Researcher: The target is a DUF559 domain-containing protein from Sphingomonadaceae: MPTIRPTNPHARTLRREATDAERALWARVRNRQVDGHKIRFQATLGPYVVDFLCAGKGLAIELDGSQHGEEADRTRTAWLEGQGYRVVRFSNVDVLQNLDGVLEAIRHQLAALPDVHDSPSPNPLPQAGEGF

The starting antibody Fv, with heavy (HC) and light (LC) chains each numbered sequentially, is: VH: EVQLVQSGAEVKKPGSSVKVSCKASGGNFSRSAFSWVRQAPGQGLEWMGVIKAIMGDTNYAQKFQGRVTITADESTSTAYMELSSLRSEDTAVYYCARGEIVGKRALPAYWGQGTLVTVSS VL: NFMLTQPHSVSESPGKTVTISCTRSSGSIGRYFVQWYQQRPGSAPTTVIYENSKRPSGVPDRFSGSIDSSSNSASLTISGLKTEDEADYYCQSNDDNLDVEVFGGGTKLTVL

A model of the two together, with the target as the first chain:
């Protein structure tokens, strides 16, 4: 039994909704179900863990509980885009309530993006810059 | 405090199977990836596969595909690795390593103590 | 499929600095993070560097990591060498699909 509990009741609800949204989308994208594309769950990319990633198309798919990004979200998106990834975001509510619409948007993005064998991004980070 | 405690050493006959457990404590089990890595005597580290606990999504090294099965049981906070059709070349120390995801970042890997599996006639 | 190549062994005196290299055979070293693990004899590995250059809590700042795109390599540097640094060191990174982890062959560090 965990001895650590959330101090905010909304945090527990948001965590459950995020998990449910992740499960719902994964069930529909795993095993190359989206036009044969390999989509990975919880892919580590640079300093970030991306919720879903199609490496072959350079598409990062993020699930968020908010419609607008915070400053941290803008920084993460800018970094990912600087590495040559297109970033799309969906709210957890949209995934739970309009999964077919989310999947159609994902299909559209995959169809529009060129195939990549290895990301063409240059090495993005001198290691000295991360020490701050 | 995060800990990984593995099951005890085993001696197995060729052709049999072994199932090694990795009990996790601390942190969030479901938000963790568990990798299995082995080390034959006097040799380096060899990756076997990974499970992402929340969904049970697995990926195996090609060398072990068809012989390895990695599972996770959230109710007991335990990851497992099963290797079948054992040969003498499978004699090694088997490690689990845990990478927990917090927010949008991965924590550094934490390693279990290792489990010696000896395969001999 | 790619390999991470490390020297088999390095040695240096206490108080000095060593650098252990890790060269990636294909794909860019800078595309995927490099981790470094320390393994003392008879013990499990422990993480000393993750995300190319970051140290976990409790790892001394005399351990540092870097990457060099021109040589397609990563480096672990240990300054102020101590006898307790004598261990095997492994680099690790991922393939282009992010699903496969690859270890270097390991480097035995001897502190004389």
């Amino acid at each position: 039994m965990p001895t650590i509990r959330p101090t905010n009741p909304h945090a527990r609800t948001l965590r459950r909704e995020a998990t449910d949204a992740e499960r719902a989308l994964w069930a529909r994208v795993r095993n190359r179900q989206v036009d044969g594309h390999k989509i990975r769950f919880q892919a580590t990319l640079g300093p970030y863990v991306v919720d879903f990633l199609c490496a072959g198309k350079g598409l990062a798919i993020e699930l968020d509980g908010s419609q607008h990004g915070e400053e941290a979200d803008r920084t993460r998106t800018a970094w990912l885009e600087g590495q040559g990834y297109r970033v799309v975001r969906f709210s957890n509510v949209d995934v739970l309530q309009n999964l077919d619409g989310v999947l159609e948007a994902i299909r559209h993005q995959l169809a529009a993006l060129p195939d990549v064998h290895d990301s063409p991004s240059p090495n993005p980070l001198p290691q000295a810059g991360e020490g701050f | 405090e995060v800990q990984l405690v593995q099951s005890g050493a085993e001696v197995k006959k060729p052709g049999s199977s072994v199932k090694v457990s990795c009990k996790a404590s601390g942190g969030n089990f479901s938000r963790s990836a568990f990798s299995w890595v082995r080390q034959a005597p006097g040799q380096g580290l060899e990756w076997m596969g990974v499970i992402k606990a929340i969904m049970g999504d697995t990926n195996y090294a090609q060398k072990f595909q068809g012989r390895v099965t990695i599972t996770a049981d959230e109710s007991t906070s335990t990851a497992y690795m099963e290797l079948s059709s054992l040969r003498s070349e499978d004699t090694a120390v088997y490690y689990c390593a845990r990478g927990e995801i917090v927010g949008k970042r991965a924590l550094p890997a934490y390693w279990g103590q290792g489990t010696l599996v000896t395969v001999s006639s | 499929n790619f390999m991470l190549t490390q020297p088999h062994s390095v040695s240096e005196s206490p108080g000095k600095t060593v650098t252990i290299s890790c060269t990636r055979s294909s794909g860019s070293i800078g595309r995927y993070f490099v981790q470094w693990y320390q393994q003392r004899p008879g013990s499990a590995p422990t993480t000393v560097i993750y995300e190319n250059s970051k140290r976990p809590s409790g790892v001394p700042d005399r351990f540092s990591g870097s990457i060099d795109s021109s040589s397609n390599s990563a480096s672990l540097t240990i300054s102020g060498l101590k006898t307790e640094d004598e261990a095997d060191y492994y680099c690790q990174s991922n393939d282009d699909n992010l699903d496969v982890e690859v270890f270097g062959g390991g480097t035995k560090l001897t502190v004389l």

Modeller: All structures and binding outcomes here come from computation rather than measurement.

Researcher: What does HC M55V do? In CDR-H2, Met55 lies against the target's Glu22, Arg23, Trp26 and Phe41.

Modeller: Predicted affinity rises, and this variant becomes the reference. Valine keeps those contacts except Glu22. The binder shifts, so HC Glu74 forms a salt bridge with target Arg23 while LC Leu98 leaves target Leu53. A shorter, less flexible hydrophobic side chain may seat the loop better on this aromatic patch.

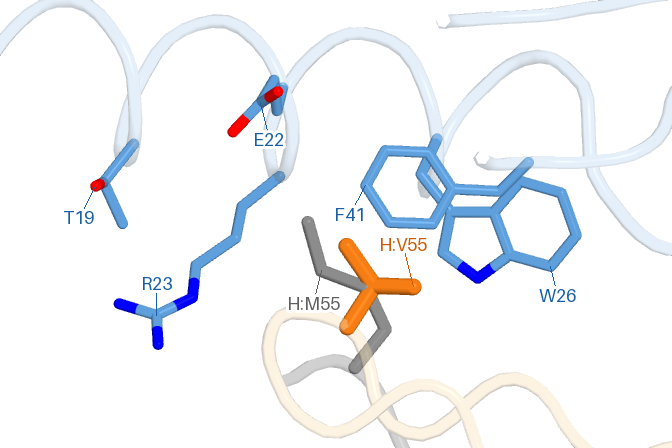
HC M55V, with the old side chain gray, the new one orange, and target Thr19, Glu22, Arg23, Trp26 and Phe41 blue. Only one of the repeated predictions is pictured each time, with dashes for its possible hydrogen bonds; the text follows the consensus of the predictions, so the two can differ.

Researcher: And LC S26G? That CDR-L1 serine has no consistent contact with the target.

Modeller: Predicted affinity holds level, so the reference stays. Glycine makes no lasting contact either, suggesting that the hydroxyl contributes little.

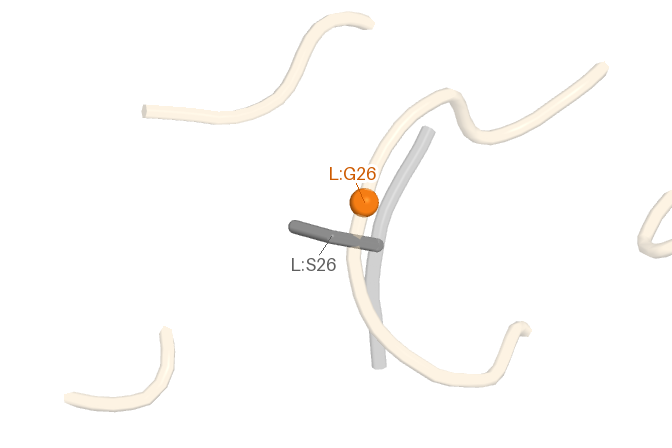
LC S26G, with the old binder overlaid on the new pose and no target residue near enough to draw.

Researcher: HC Asn59, in CDR-H2, also lacks a regular partner. How does HC N59L fare?

Modeller: It is expected to bind about as well, and is not kept. Leucine finds no stable hydrophobic contact. LC Asn97 gains a hydrogen bond to target Arg40, without evident benefit.

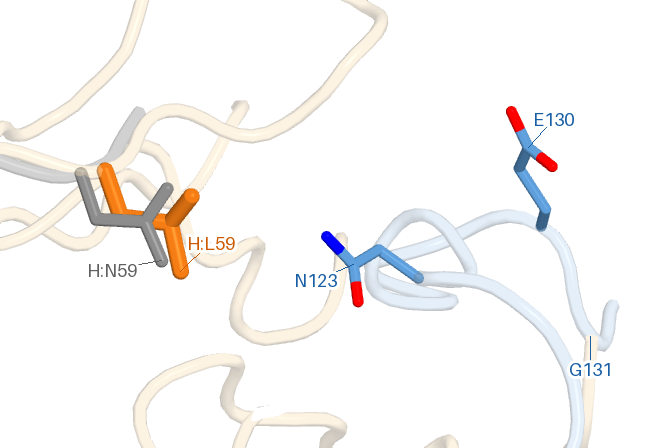
HC N59L near target Asn123, Glu130 and Gly131.

Researcher: What about LC L98H in CDR-L3, where leucine now only grazes target Arg40?

Modeller: Predicted affinity hardly moves, and leucine stays. Histidine rests against target Ala43, Leu45 and Leu53 and hydrogen-bonds to Tyr85. Polar contacts also appear elsewhere, including a salt bridge from LC Asp99 to target Arg40. The contacts don't explain why this brings no gain.

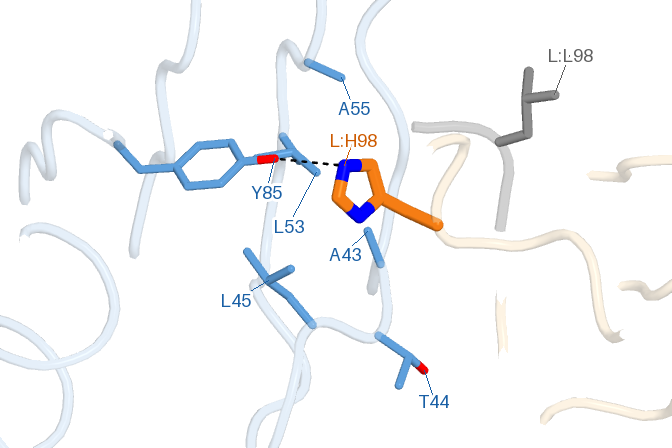
LC L98H among target Ala43, Leu45, Leu53 and Tyr85, with the old binder overlaid on the new pose.

Researcher: Next door, LC Asp99 has no persistent target contact in the reference. What happens with LC D99S?

Modeller: There is no appreciable change in predicted affinity, so aspartate remains. Serine hydrogen-bonds to target Arg40, which may merely replace a bond to water.

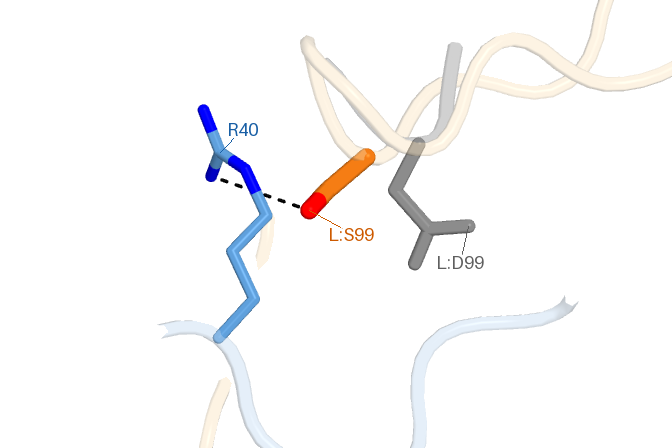
LC D99S beside target Arg40.

Researcher: Consider HC D57E + HC I101L. Asp57 in CDR-H2 touches target Trp26, and Ile101 in CDR-H3 touches target Gln42 and Val49.

Modeller: This variant is expected to be a weaker binder and is set aside. Both new residues keep the same partners, so the contacts offer no explanation. The longer acid or the altered branching might fit less well, but this pair cannot separate them.

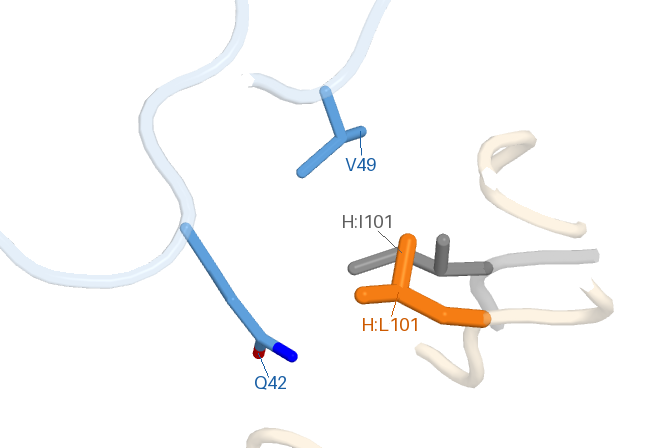
HC I101L beside target Gln42 and Val49.

Researcher: What of LC N97S? That CDR-L3 asparagine brushes target Arg40 and Pro124.

Modeller: Predicted affinity is much the same, and the reference stands. Serine hydrogen-bonds to target Arg40 through its backbone, which requires no particular side chain.

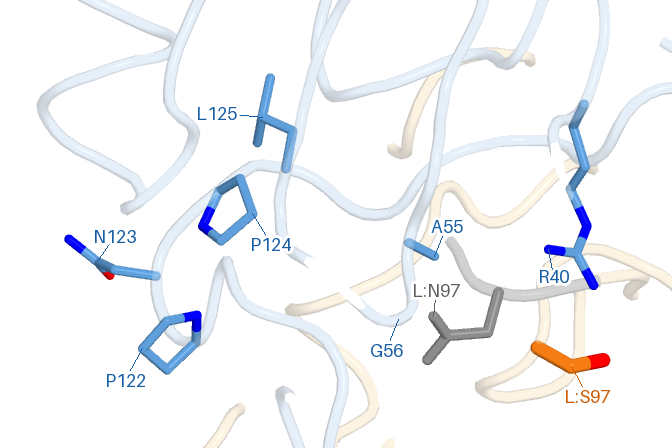
LC N97S near target Arg40, Ala55 and Pro124.

Researcher: How about HC R105S + LC D95G? Arg105 in CDR-H3 leans on target Pro47, while Asp95 in CDR-L3 has no settled contact.

Modeller: Predicted affinity falls, so neither mutation is carried forward. Serine only skims target Pro47 and Val49, and glycine finds no partner. New contacts from LC Phe33 to target Thr44 and LC Leu98 to target Pro122 apparently don't compensate. Losing arginine's long packing surface could be responsible, as could loosening CDR-L3 with glycine.

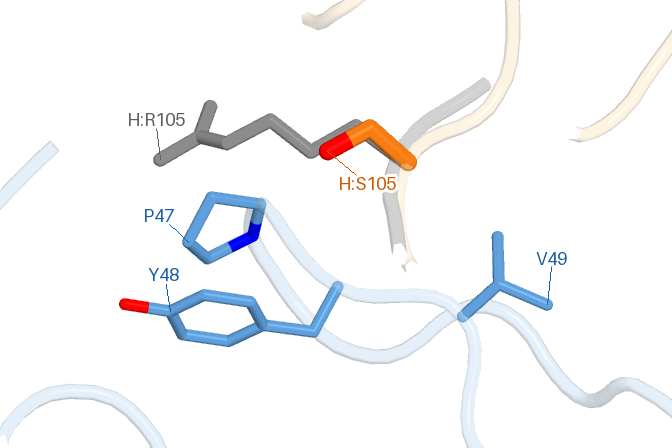
HC R105S beside target Pro47, Tyr48 and Val49.

Researcher: LC G27Q adds a side chain where CDR-L1 doesn't engage the target. What follows?

Modeller: Binding is predicted to be essentially unchanged, and glycine stays. Glutamine seems too distant to find a partner.

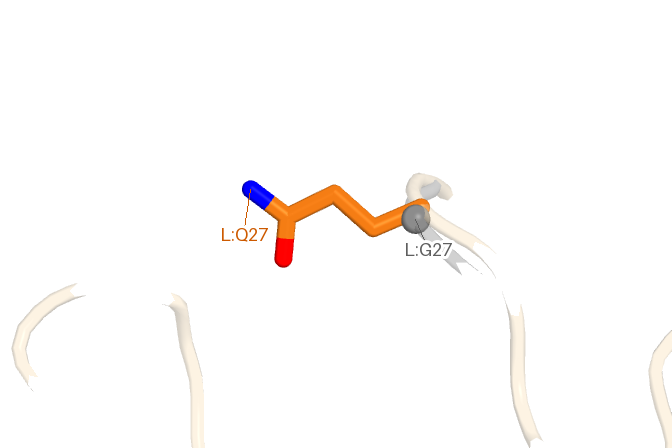
LC G27Q, with the old binder overlaid on the new pose and no target residue within drawing range.

Researcher: Back at LC Leu98, with its glancing contact to target Arg40, what does LC L98I do?

Modeller: It matches the reference in predicted affinity and is not adopted. Isoleucine reaches target Ala43 and Leu45, while HC Lys104 meets target His68 but loses its salt bridge to Glu62. Gains and losses may cancel, though the histidine result also suggests a tolerant position.

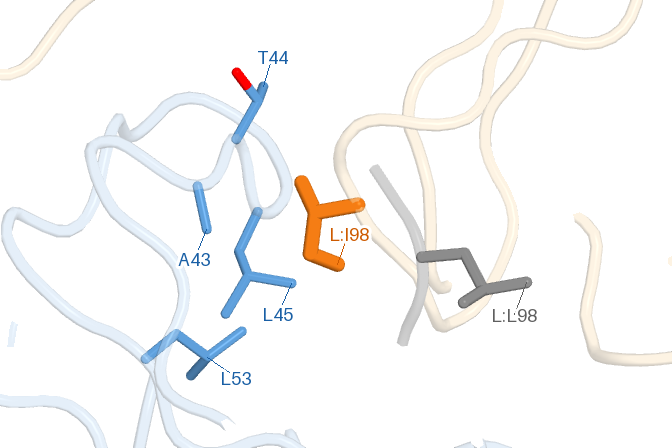
LC L98I near target Ala43, Thr44, Leu45 and Leu53, with the old binder overlaid on the new pose.

Researcher: And HC I54L? In CDR-H2, Ile54 sits against target Thr19 and Phe41, and its backbone hydrogen-bonds to Arg23.

Modeller: This one is expected to be a stronger binder and becomes the reference. Leucine keeps target Thr19 and Phe41 and adds Glu22, although the backbone bond drops out. Moving the branch point away from the backbone probably suits the shape of this surface.

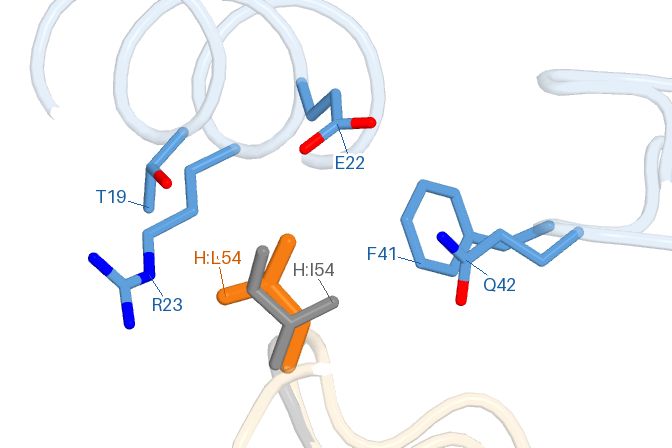
HC I54L among target Thr19, Glu22, Arg23 and Phe41.

Researcher: LC Phe33, in CDR-L1, covers target Gly46 and Pro47. What comes of LC F33Y?

Modeller: Predicted affinity stays put, as does the reference. Tyrosine covers the same residues, and its hydroxyl gains no hydrogen bond to the target, so the rings appear interchangeable.

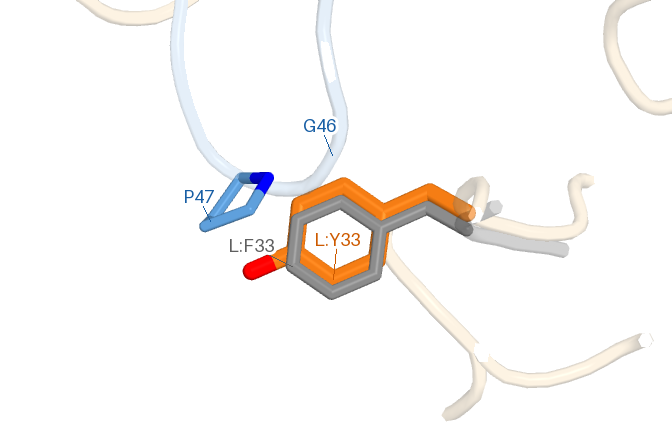
LC F33Y beside target Gly46 and Pro47.

Researcher: What does HC I101L do alone, where isoleucine contacts target Gln42 and Val49?

Modeller: It makes little difference to predicted affinity, so isoleucine stays. Leucine retains both partners. LC Tyr32 gains contact with target Gly46, while HC Lys104 loses its backbone pairing with target Val49. This points to HC D57E, or the combination, as the earlier problem, although the reference has since changed.

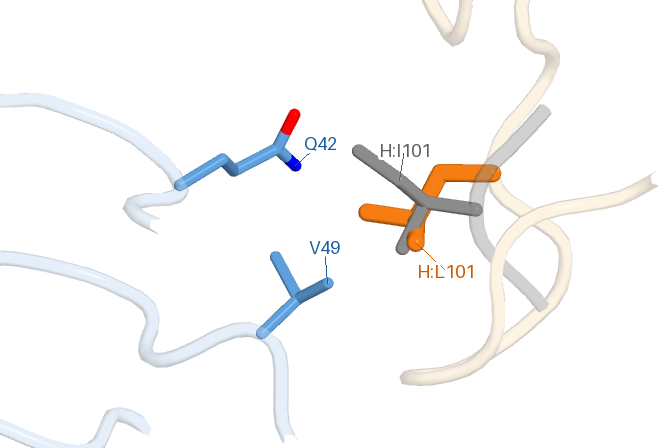
HC I101L next to target Gln42 and Val49.

Researcher: LC F33A replaces the ring over target Gly46 and Pro47 with a methyl group. How does it compare?

Modeller: Predicted affinity rises, making this the reference. Alanine scarcely reaches target Gly46, but in the shifted pose LC Arg31 lies against target Tyr85 and hydrogen-bonds to it and to the Gln83 backbone. Since phenylalanine and tyrosine behave alike, either ring may hold the loop back from this arrangement.

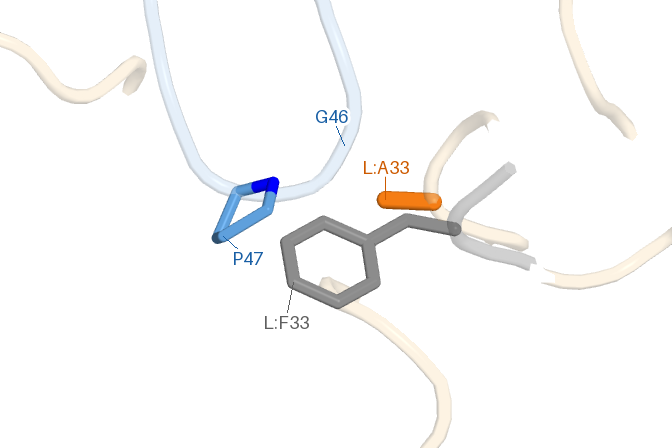
LC F33A beside target Gly46 and Pro47.

Researcher: What about HC G99I + LC D96V? Gly99 in CDR-H3 has no stable target contact, and Asp96 in CDR-L3 just brushes target Tyr85.

Modeller: The variant is expected to be a stronger binder, and both mutations are kept. Valine nestles against target Leu45, Leu53 and Ala55, a hydrophobic patch that plausibly suits it better than a carboxylate. LC Asn94 and Asn97 gain hydrogen bonds to the backbones of target Thr44 and Ala55, and the HC Lys104 backbone bonds to target Arg76. HC Ile99 has no regular target partner but might shape its loop, so neither mutation can take sole credit.

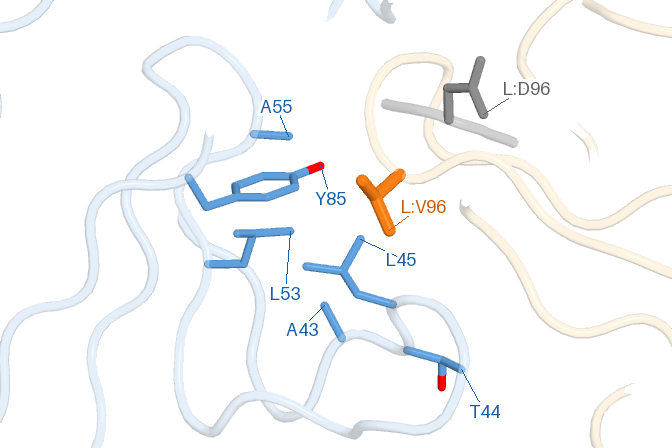
LC D96V among target Leu45, Leu53, Ala55 and Tyr85, with the old binder overlaid on the new pose.

Researcher: Which design is best overall?

Modeller: The one carrying HC I54L + HC M55V + HC G99I + LC F33A + LC D96V. It is expected to be a far stronger binder than the start, and its interface is predicted with confidence. Its sequence is: VH: EVQLVQSGAEVKKPGSSVKVSCKASGGNFSRSAFSWVRQAPGQGLEWMGVIKALVGDTNYAQKFQGRVTITADESTSTAYMELSSLRSEDTAVYYCARIEIVGKRALPAYWGQGTLVTVSS VL: NFMLTQPHSVSESPGKTVTISCTRSSGSIGRYAVQWYQQRPGSAPTTVIYENSKRPSGVPDRFSGSIDSSSNSASLTISGLKTEDEADYYCQSNDVNLDVEVFGGGTKLTVL

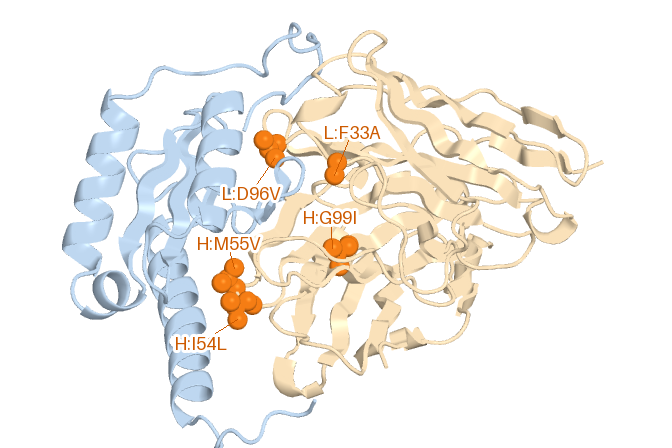
The final complex, with the target pale blue, the binder pale orange and side chains that differ from the start as orange spheres.

Researcher: So what does this target want from a binder?

Modeller: The predictions favor aliphatic side chains of well-matched shape. HC Leu54 and Val55 cover the target surface around Arg23, Trp26 and Phe41, and either isoleucine or leucine at HC 101 meets target Gln42 and Val49. LC Val96, favored together with HC Ile99, occupies the target's Leu45, Leu53 and Ala55 patch. A small residue at LC 33 appears to help LC Arg31 reach target Gln83 and Tyr85.

Complementary charges surround these contacts in the final model. HC Lys104 pairs with target Asp51, Glu62 and Asp64, HC Arg31 with target Glu22, and HC Glu74 with target Arg23, though no variant tests those binder positions. HC Asp57 and the more replaceable LC Asp99 pair with target Arg40.

The predictions argue against an aromatic ring at LC 33, methionine at HC 55, and the pairs HC D57E + HC I101L and HC R105S + LC D95G. They show little return from the mutations at LC 26, LC 27, HC 59 or LC 97 to 99, even where new contacts form.